A binder for this site on the DUF4265 domain-containing protein must cover exposed hydrophobic side chains that lie among many acidic groups and a few arginines. Burying the nonpolar surface is favorable, but removing water from the neighboring charges is costly unless they receive new partners.

The target sequence is: MMHCELVPGRGIRHDDTEIFFGMQRSAVRAALGQPTETIWGDEDEYASGSDDWLRLRYLDGKLCDIEVLGGSLTHKGIELKNTEFRALRDALHNSGFVLEDETEWLSEGRDCIDLQIVVATADDLINEPETGDGIAWVITSSDFRVEAAD

The starting design, a 69-residue minibinder with three helices, is: RRLRRRPFYIYYFARSIYDFYAANGEPEKGNRIFKEIKALLDAEDYDAAEALADENYDEVRELAAALKQ

Backbone model:
Amino acid sequence: MMHCELVPGRGIRHDDTEIFFGMQRSAVRAALGQPTETIWGDEDEYASGSDDWLRLRYLDGKLCDIEVLGGSLTHKGIELKNTEFRALRDALHNSGFVLEDETEWLSEGRDCIDLQIVVATADDLINEPETGDGIAWVITSSDFRVEAAD
Amino acid sequence: RRLRRRPFYIYYFARSIYDFYAANGEPEKGNRIFKEIKALLDAEDYDAAEALADENYDEVRELAAALKQ
């Protein structure tokens, strides 16, 4: 099982290697290896065996978005990906974080503002082939923040 | 107060539209819609990009609801 640690607002850490927003695509590829597939020119996808693991998006050649589709993603001992909704909500709550019932950052999912992530269960997604409380993905982006409009 | 139209919010909107059409046998339609929205994002016309994404997502939502009946 692939393991990542979330570094809120910056990206992830995998095998003590930092994969952070603003890194050049070539540097990320040197750290993670050749992607399994590239989509629309600006996304690299990584699989682990037959399972999806990561999708990474680049803007002007620099990492800006990270989508965790598989494996483990942890923060301060809290499992964010290899878990289910109730366990995640309870663990976040017990650590003083709030998992919202909706997202201000994406079209689907639930925000955890303190961690700058959006989390989606299978039930949260319009095109998910199965239903359930499993965590379908965790997304973090250099674009995630709440700004006062005025 | 609503979040401003952020590029990644709209980008993900377009991706979810693509994913729906691809999963339902229309990957070419999904790809055309995605590329149109992305072109508006690349031009920094965020109002137009969001409007196009909203319109297509409303259709996707209706289609998805019909499939579940």
């Amino acid at each position: 099982m692939m393991h990542c640690e979330l570094v809120p607002g910056r990206g992830i850490r995998h095998d003590d290697t930092e994969i952070f927003f603003g890194m050049q695509r070539s540097a990320v590829r040197a750290a993670l290896g050749q992607p399994t597939e590239t989509i629309w020119g600006d996304e690299d996808e990584y699989a682990s065996g037959s399972d999806d693991w990561l999708r990474l998006r680049y803007l002007d050649g620099k990492l800006c978005d990270i989508e965790v589709l598989g494996g483990s993603l942890t923060h301060k001992g809290i499992e964010l990906k290899n878990t289910e909704f109730r366990a995640l909500r309870d663990a976040l709550h017990n650590s003083g974080f709030v998992l919202e019932d909706e997202t201000e950052w994406l079209s689907e999912g639930r925000d955890c503002i303190d961690l700058q992530i959006v989390v989606a269960t299978a039930d949260d997604l319009i095109n998910e082939p199965e239903t359930g409380d499993g965590i379908a993905w965790v997304i973090t982006s250099s674009d995630f923040r709440v700004e006062a409009a005025d | 107060r609503r979040l401003r139209r952020r590029p990644f919010y709209i980008y993900y909107f377009a991706r979810s539209i693509y994913d729906f059409y691809a999963a339902n046998g229309e990957p070419e339609k999904g790809n055309r819609i995605f590329k149109e929205i992305k072109a508006l994002l690349d031009a920094e016309d965020y109002d137009a990009a969001e409007a196009l994404a909203d319109e297509n997502y409303d259709e996707v939502r209706e289609l998805a609801a019909a499939l579940k009946q």

Every structure and binding outcome here comes from computation rather than experiment. Each variant is built on the running best, initially the starting design, and its changes are carried forward only where stated.

## Variant 1: D19E+F34Y

Following D19E+F34Y, the target is predicted to be bound about as well as by the running best. Originally, binder D19 in helix 1 grazes target N127, and F34 in helix 2 rests against target W40. The longer acid and added hydroxyl yield no reliable model of the complex, so the tie says little about their chemistry.

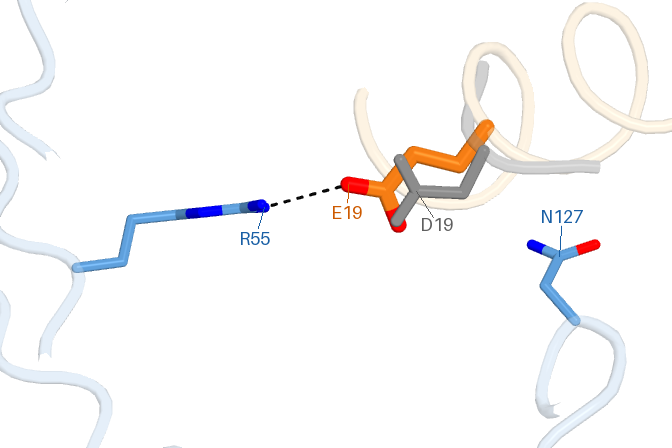
D19E near target R55 and N127, with the old side chain gray, the new one orange and target residues blue. In every panel, a dashed line is a polar contact in that particular model; the discussion ignores those that don't recur across predictions.

## Variant 2: R61L

Binding is evaluated for R61L, which neither helps nor hurts in the prediction. Both side chains at this helix 3 position lie against target I126, suggesting that leucine can stand in for the aliphatic stem of arginine.

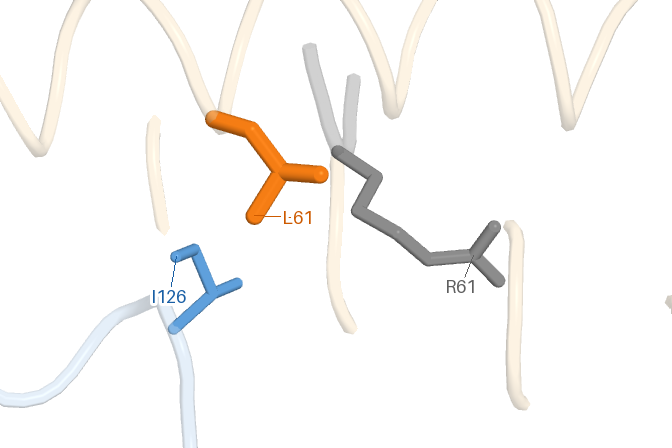
R61L beside target I126.

## Variant 3: F8L

With F8L, the modelled complex seems far more tightly bound. In helix 1, F8 contacts target D65, L106, I139, S141, D143 and F144, whereas leucine keeps only L106, S141 and F144. Meanwhile binder Y12 gains a hydrogen bond to target D65. The smaller side chain may fit the hydrophobic patch while leaving that carboxylate accessible to a polar partner. F8L is carried forward.

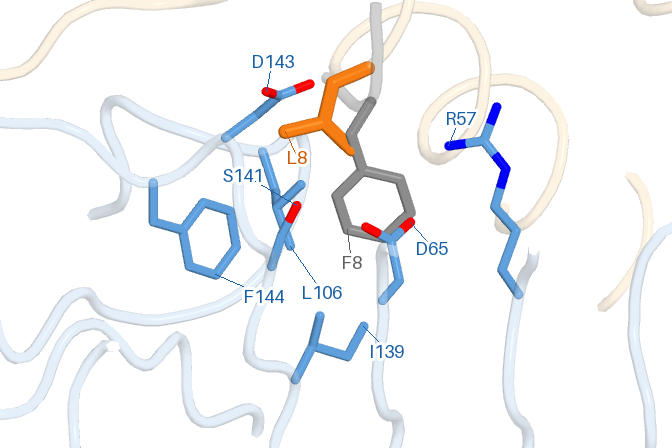
F8L among target D65, L106, S141 and F144.

## Variant 4: R1S+Y12F+A23K

Following R1S+Y12F+A23K, the target is predicted to be bound worse than by the running best. Binder F12 preserves the tyrosine's packing but lacks the hydroxyl that bonds to target D65, plausibly leaving a covered charge unsatisfied. The N-terminal residue also loses its backbone hydrogen bond to target E147, and K23 in helix 1 meets target N127, so the cause is not isolated.

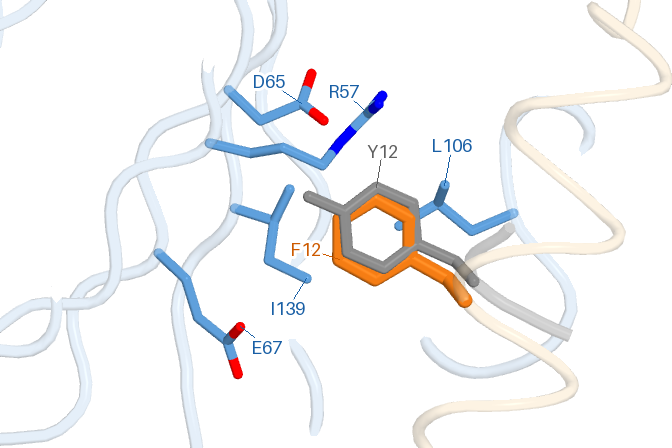
Y12F with target D65, L106 and I139.

## Variant 5: R1P+D19Y+F34D

Binding is evaluated for R1P+D19Y+F34D, which greatly hurts predicted affinity. In the running best, R1 bonds to the backbone of target E147, D19 pairs with target R55, and F34 covers target W40. The changes could disrupt all of these interactions, but the variant cannot be placed with confidence.

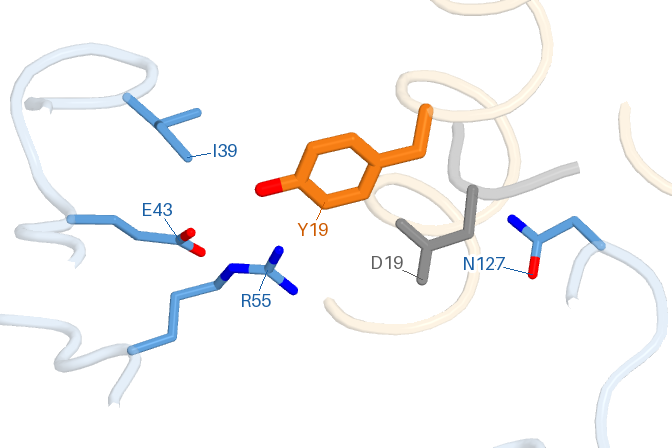
D19Y near target R55 and N127.

## Variant 6: Y9K

With Y9K, the modelled complex seems more loosely bound. Y9 in helix 1 lies against target L106 and S107; lysine instead runs along target W105 and L106 and hydrogen bonds to the E104 backbone. Binder R1 and R2 lose contacts, which in this sequence context may outweigh the new bond.

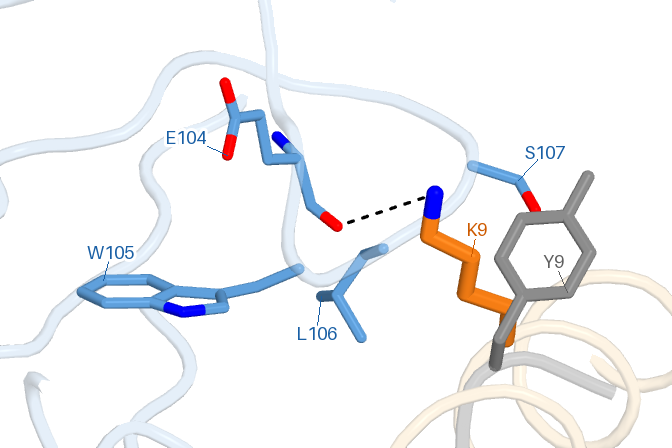
Y9K beside target E104, W105, L106 and S107.

## Variant 7: R4Q

Following R4Q, the target is expected to be bound about as well as by the running best. Early in helix 1, glutamine retains arginine's hydrogen bond to the backbone of target E104, so the positive charge appears dispensable.

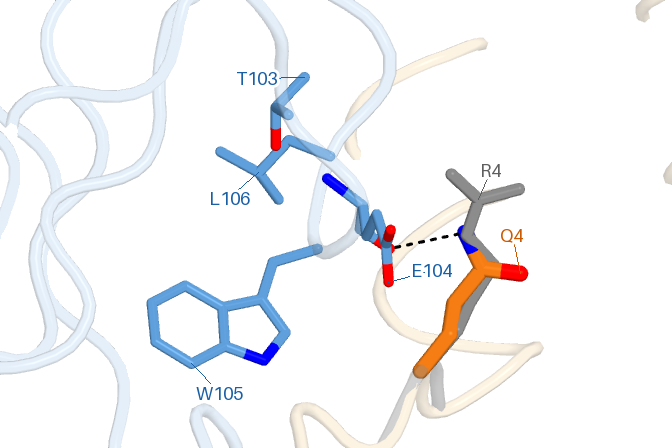
R4Q near target E104 and W105.

## Variant 8: R1Y+L8V+F34Y

Binding is evaluated for R1Y+L8V+F34Y, which is predicted to hurt severely. Binder V8 touches target D143 and abandons L106, S141 and F144. Valine is shorter than leucine and less suited to a helix, making it a plausible cause. However, binder Y1 also trades the bond to target E147 for packing on V146 and A148, while binder Y34 stays on target W40.

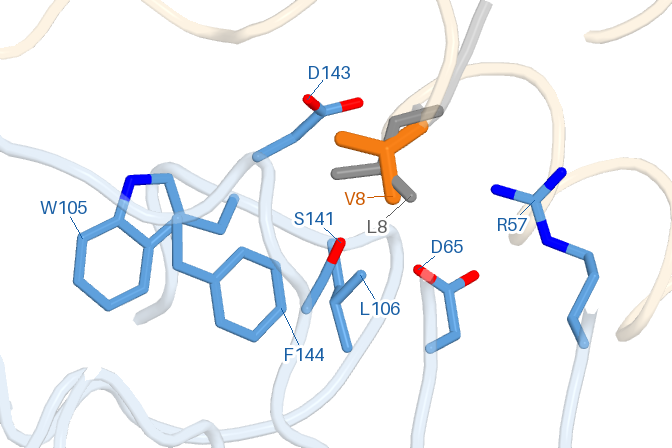
L8V among target L106, S141, D143 and F144.

## Variant 9: L8Y+Y11E

With L8Y+Y11E, the complex seems far more loosely bound in the prediction, and no dependable pose emerges. Position 8 regains aromatic bulk. Binder Y11, which hydrogen bonds to target E43 and lies against R57, becomes an acid that E43 could repel. Either change might be responsible.

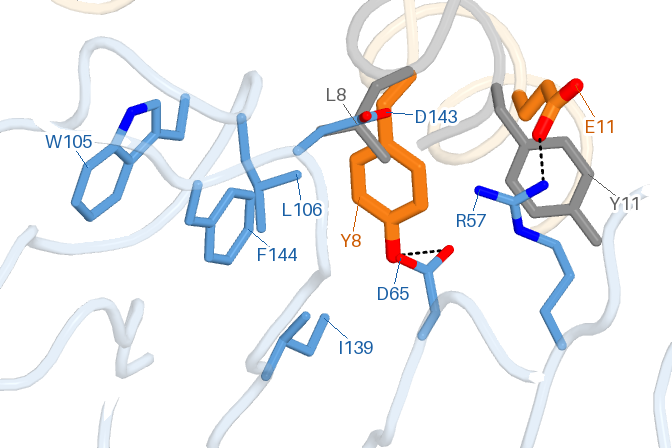
L8Y+Y11E near target R57, D65, L106 and F144.

## Variant 10: F34M+K38R

Following F34M+K38R, the target is predicted to be bound worse than by the running best. Both helix 2 positions keep their roles, M34 against target W40 and R38 in a salt bridge with target D42. The cost may be indirect, as binder K35 loses its packing on W40 and binder Y11 its packing on target E43.

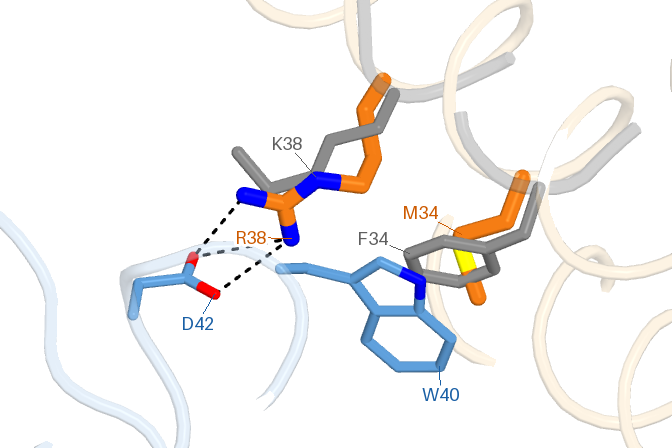
F34M+K38R with target W40 and D42.

## Variant 11: R2K+F13N

Binding is evaluated for R2K+F13N, which hurts in the prediction. Binder R2 spreads across target E104, W105 and I113 and forms a salt bridge with D111. Lysine keeps the charge but finds no stable contact, perhaps for want of the flat guanidinium group. Further along helix 1, N13 only brushes target S107, where phenylalanine packs.

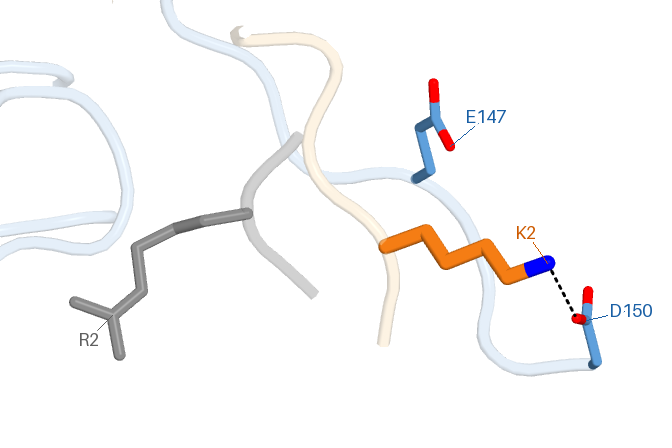
R2K near target E147 and D150, with the old binder superimposed on the new pose.

## Variant 12: Y9K+F13T+F34G

With Y9K+F13T+F34G, the modelled complex seems more tightly bound. Binder K9 and T13 replace aromatic contacts along a target loop with hydrogen bonds to the E104 backbone and S107, respectively. G34 nearly relinquishes target W40, which binder Y11 and A14 now contact; removing the phenyl ring may let the indole settle against helix 1. Because Y9K alone is unfavorable, the gain appears to depend on one or both accompanying changes. All three are carried forward.

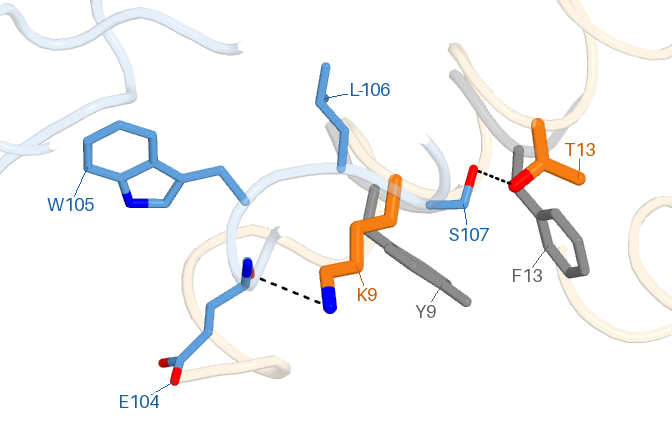
Y9K+F13T along target E104, W105, L106 and S107.

## Variant 13: R4M+G34S

Following R4M+G34S, the target is predicted to be bound far worse than by the running best. Binder S34 contacts target W40 while binder A14 loses it, suggesting that even a small side chain can obstruct this arrangement. Binder position 4 also shifts from skimming target D143 and R145 to packing on E104, and may share the responsibility.

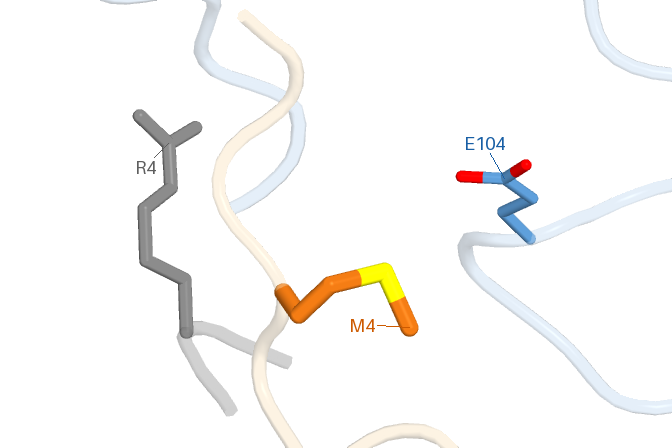
R4M near target E104, with the old binder superimposed on the new pose.

## Variant 14: Y57F+A64S

Binding is evaluated for Y57F+A64S, which leaves predicted affinity about the same. In helix 3, F57 loses the tyrosine's hydrogen bond to target E108 but stays against I126, while binder S64 gains a bond to the I126 backbone. The loss and gain may offset each other.

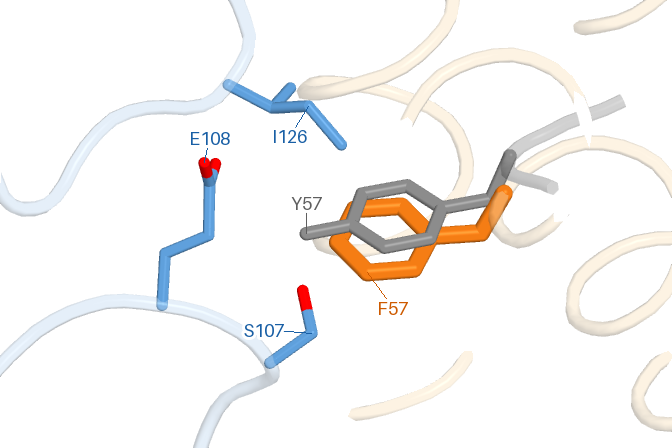
Y57F beside target S107, E108 and I126.

## Variant 15: R5I+Y12T+R61E

With R5I+Y12T+R61E, the modelled complex seems more loosely bound. Isoleucine cannot reproduce the hydrogen bonds from binder R5 to the target backbone at D143 and R145. The short T12 still reaches target L106, but no longer D65 or I139. Since binder E61 remains on target I126, the helix 1 losses are the likelier explanation.

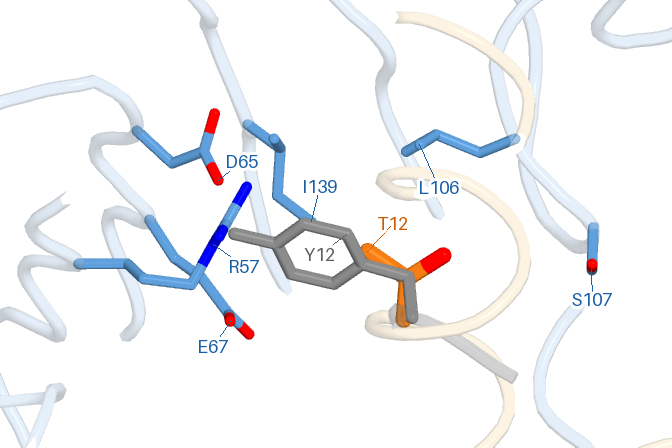
Y12T with target D65, L106 and I139.

## Variant 16: G34Q+K35M+K38E

Following G34Q+K35M+K38E, the target is expected to be bound far worse than by the running best. In helix 2, K38E turns a salt bridge with target D42 into an encounter between like charges. Binder Q34 and M35 both touch target W40, but binder Y11 loses it. Repulsion and crowding may both contribute.

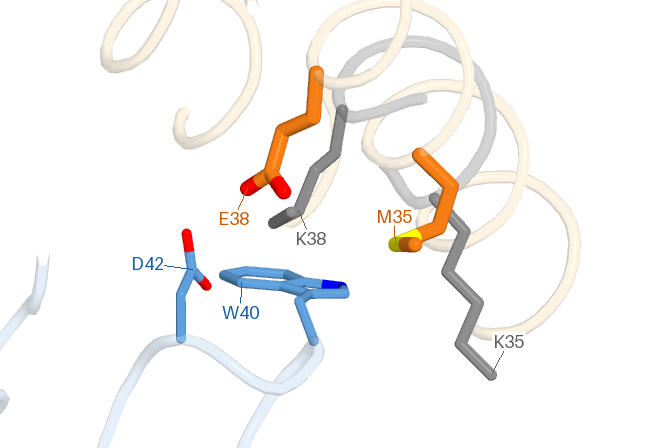
K35M+K38E near target W40 and D42.

## Variant 17: D19H

Binding is evaluated for D19H, which hurts in the prediction. Binder D19 forms a salt bridge with target R55 and a backbone hydrogen bond to N127; histidine makes only a hydrogen bond to R55. This isolated change suggests that a negative charge is useful here, despite the site's overall acidity.

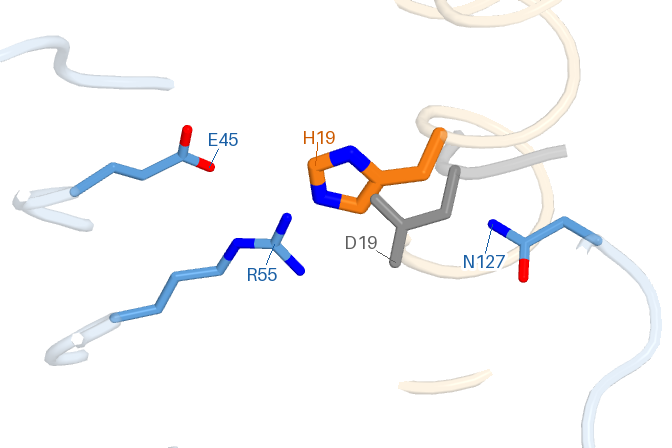
D19H with target E45, R55 and N127.

## Variant 18: R1F+K9Y+Y11D

With R1F+K9Y+Y11D, the modelled complex seems more loosely bound. Binder D11 gains a salt bridge with target R57, but sits near target D42 and gives up the tyrosine's contacts with W40 and E43. Binder Y9 loses the bond to the target E104 backbone, and F1 scarcely reaches target E147. The new ion pair apparently cannot repay these losses.

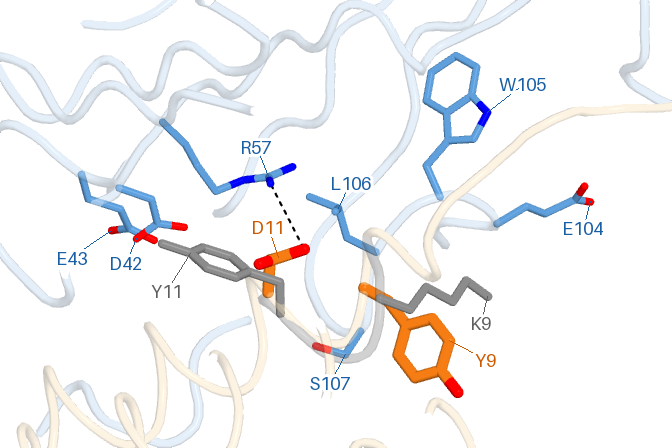
K9Y+Y11D near target D42, E43, R57, E104 and L106.

## Variant 19: R1S+V60L

Following R1S+V60L, the target is predicted to be bound better than by the running best. Binder R1 has no persistent contact, and serine only grazes target E147. In helix 3, L60 meets target I126 just as valine does. Leucine's longer reach or greater helix propensity may help, but the contacts do not explain the gain. Both changes are kept.

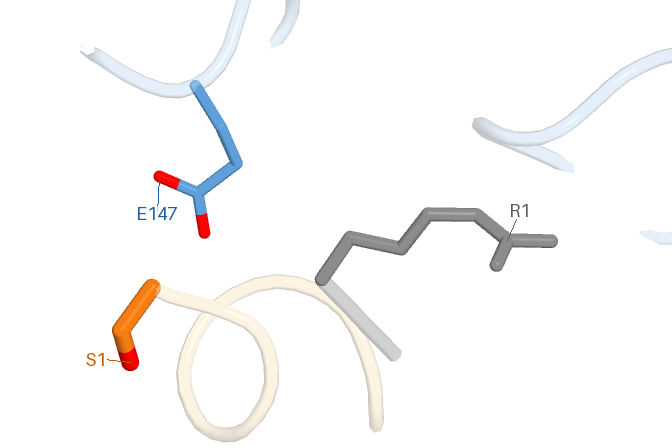
R1S near target E147, with the old binder superimposed on the new pose.

## Requirements of the site

The best design carries R1S+F8L+Y9K+F13T+F34G+V60L, has a confidently modelled interface, and is predicted to bind far better than the start. Its sequence is: SRLRRRPLKIYYTARSIYDFYAANGEPEKGNRIGKEIKALLDAEDYDAAEALADENYDELRELAAALKQ

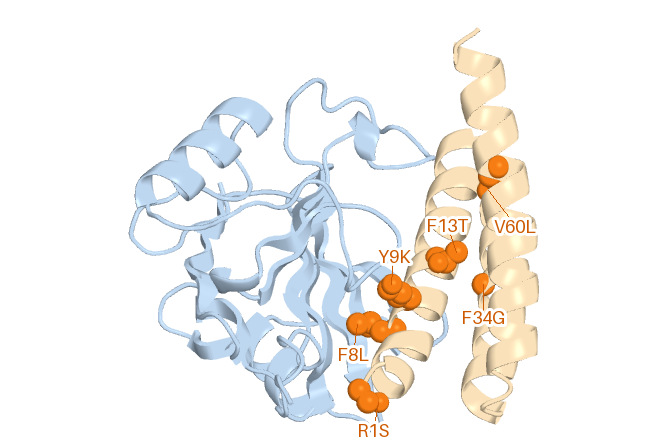
The final complex, with the target pale blue, the binder pale orange and side chains differing from the start as orange spheres.

The predictions favor an interface carried by helix 1. The clearest preference is for leucine at binder position 8, against target L106 and F144. Tyrosines at 11 and 12 combine packing with hydrogen bonds to target E43 and D65, and aspartate at 19 pairs with target R55. Binder R5, K9 and T13 supply hydrogen bonds to target loops, although K9 is favored only in the company of T13 and G34. Binder R15 bridges target E43 and E67 but is never varied.

In helix 2, the favored arrangement has glycine at 34, apparently leaving room for target W40, and lysine at 38 opposite target D42. Helix 3 covers target I126 with the nonpolar surfaces of Y57, L60 and R61. The predictions disfavor aromatic residues or valine at 8, acids at 11 or 38, loss of the tyrosine at 12 or the charge at 19, and refilling position 34 once it is glycine. Most of these preferences come from combined changes, so they are less certain than those isolated by F8L and D19H.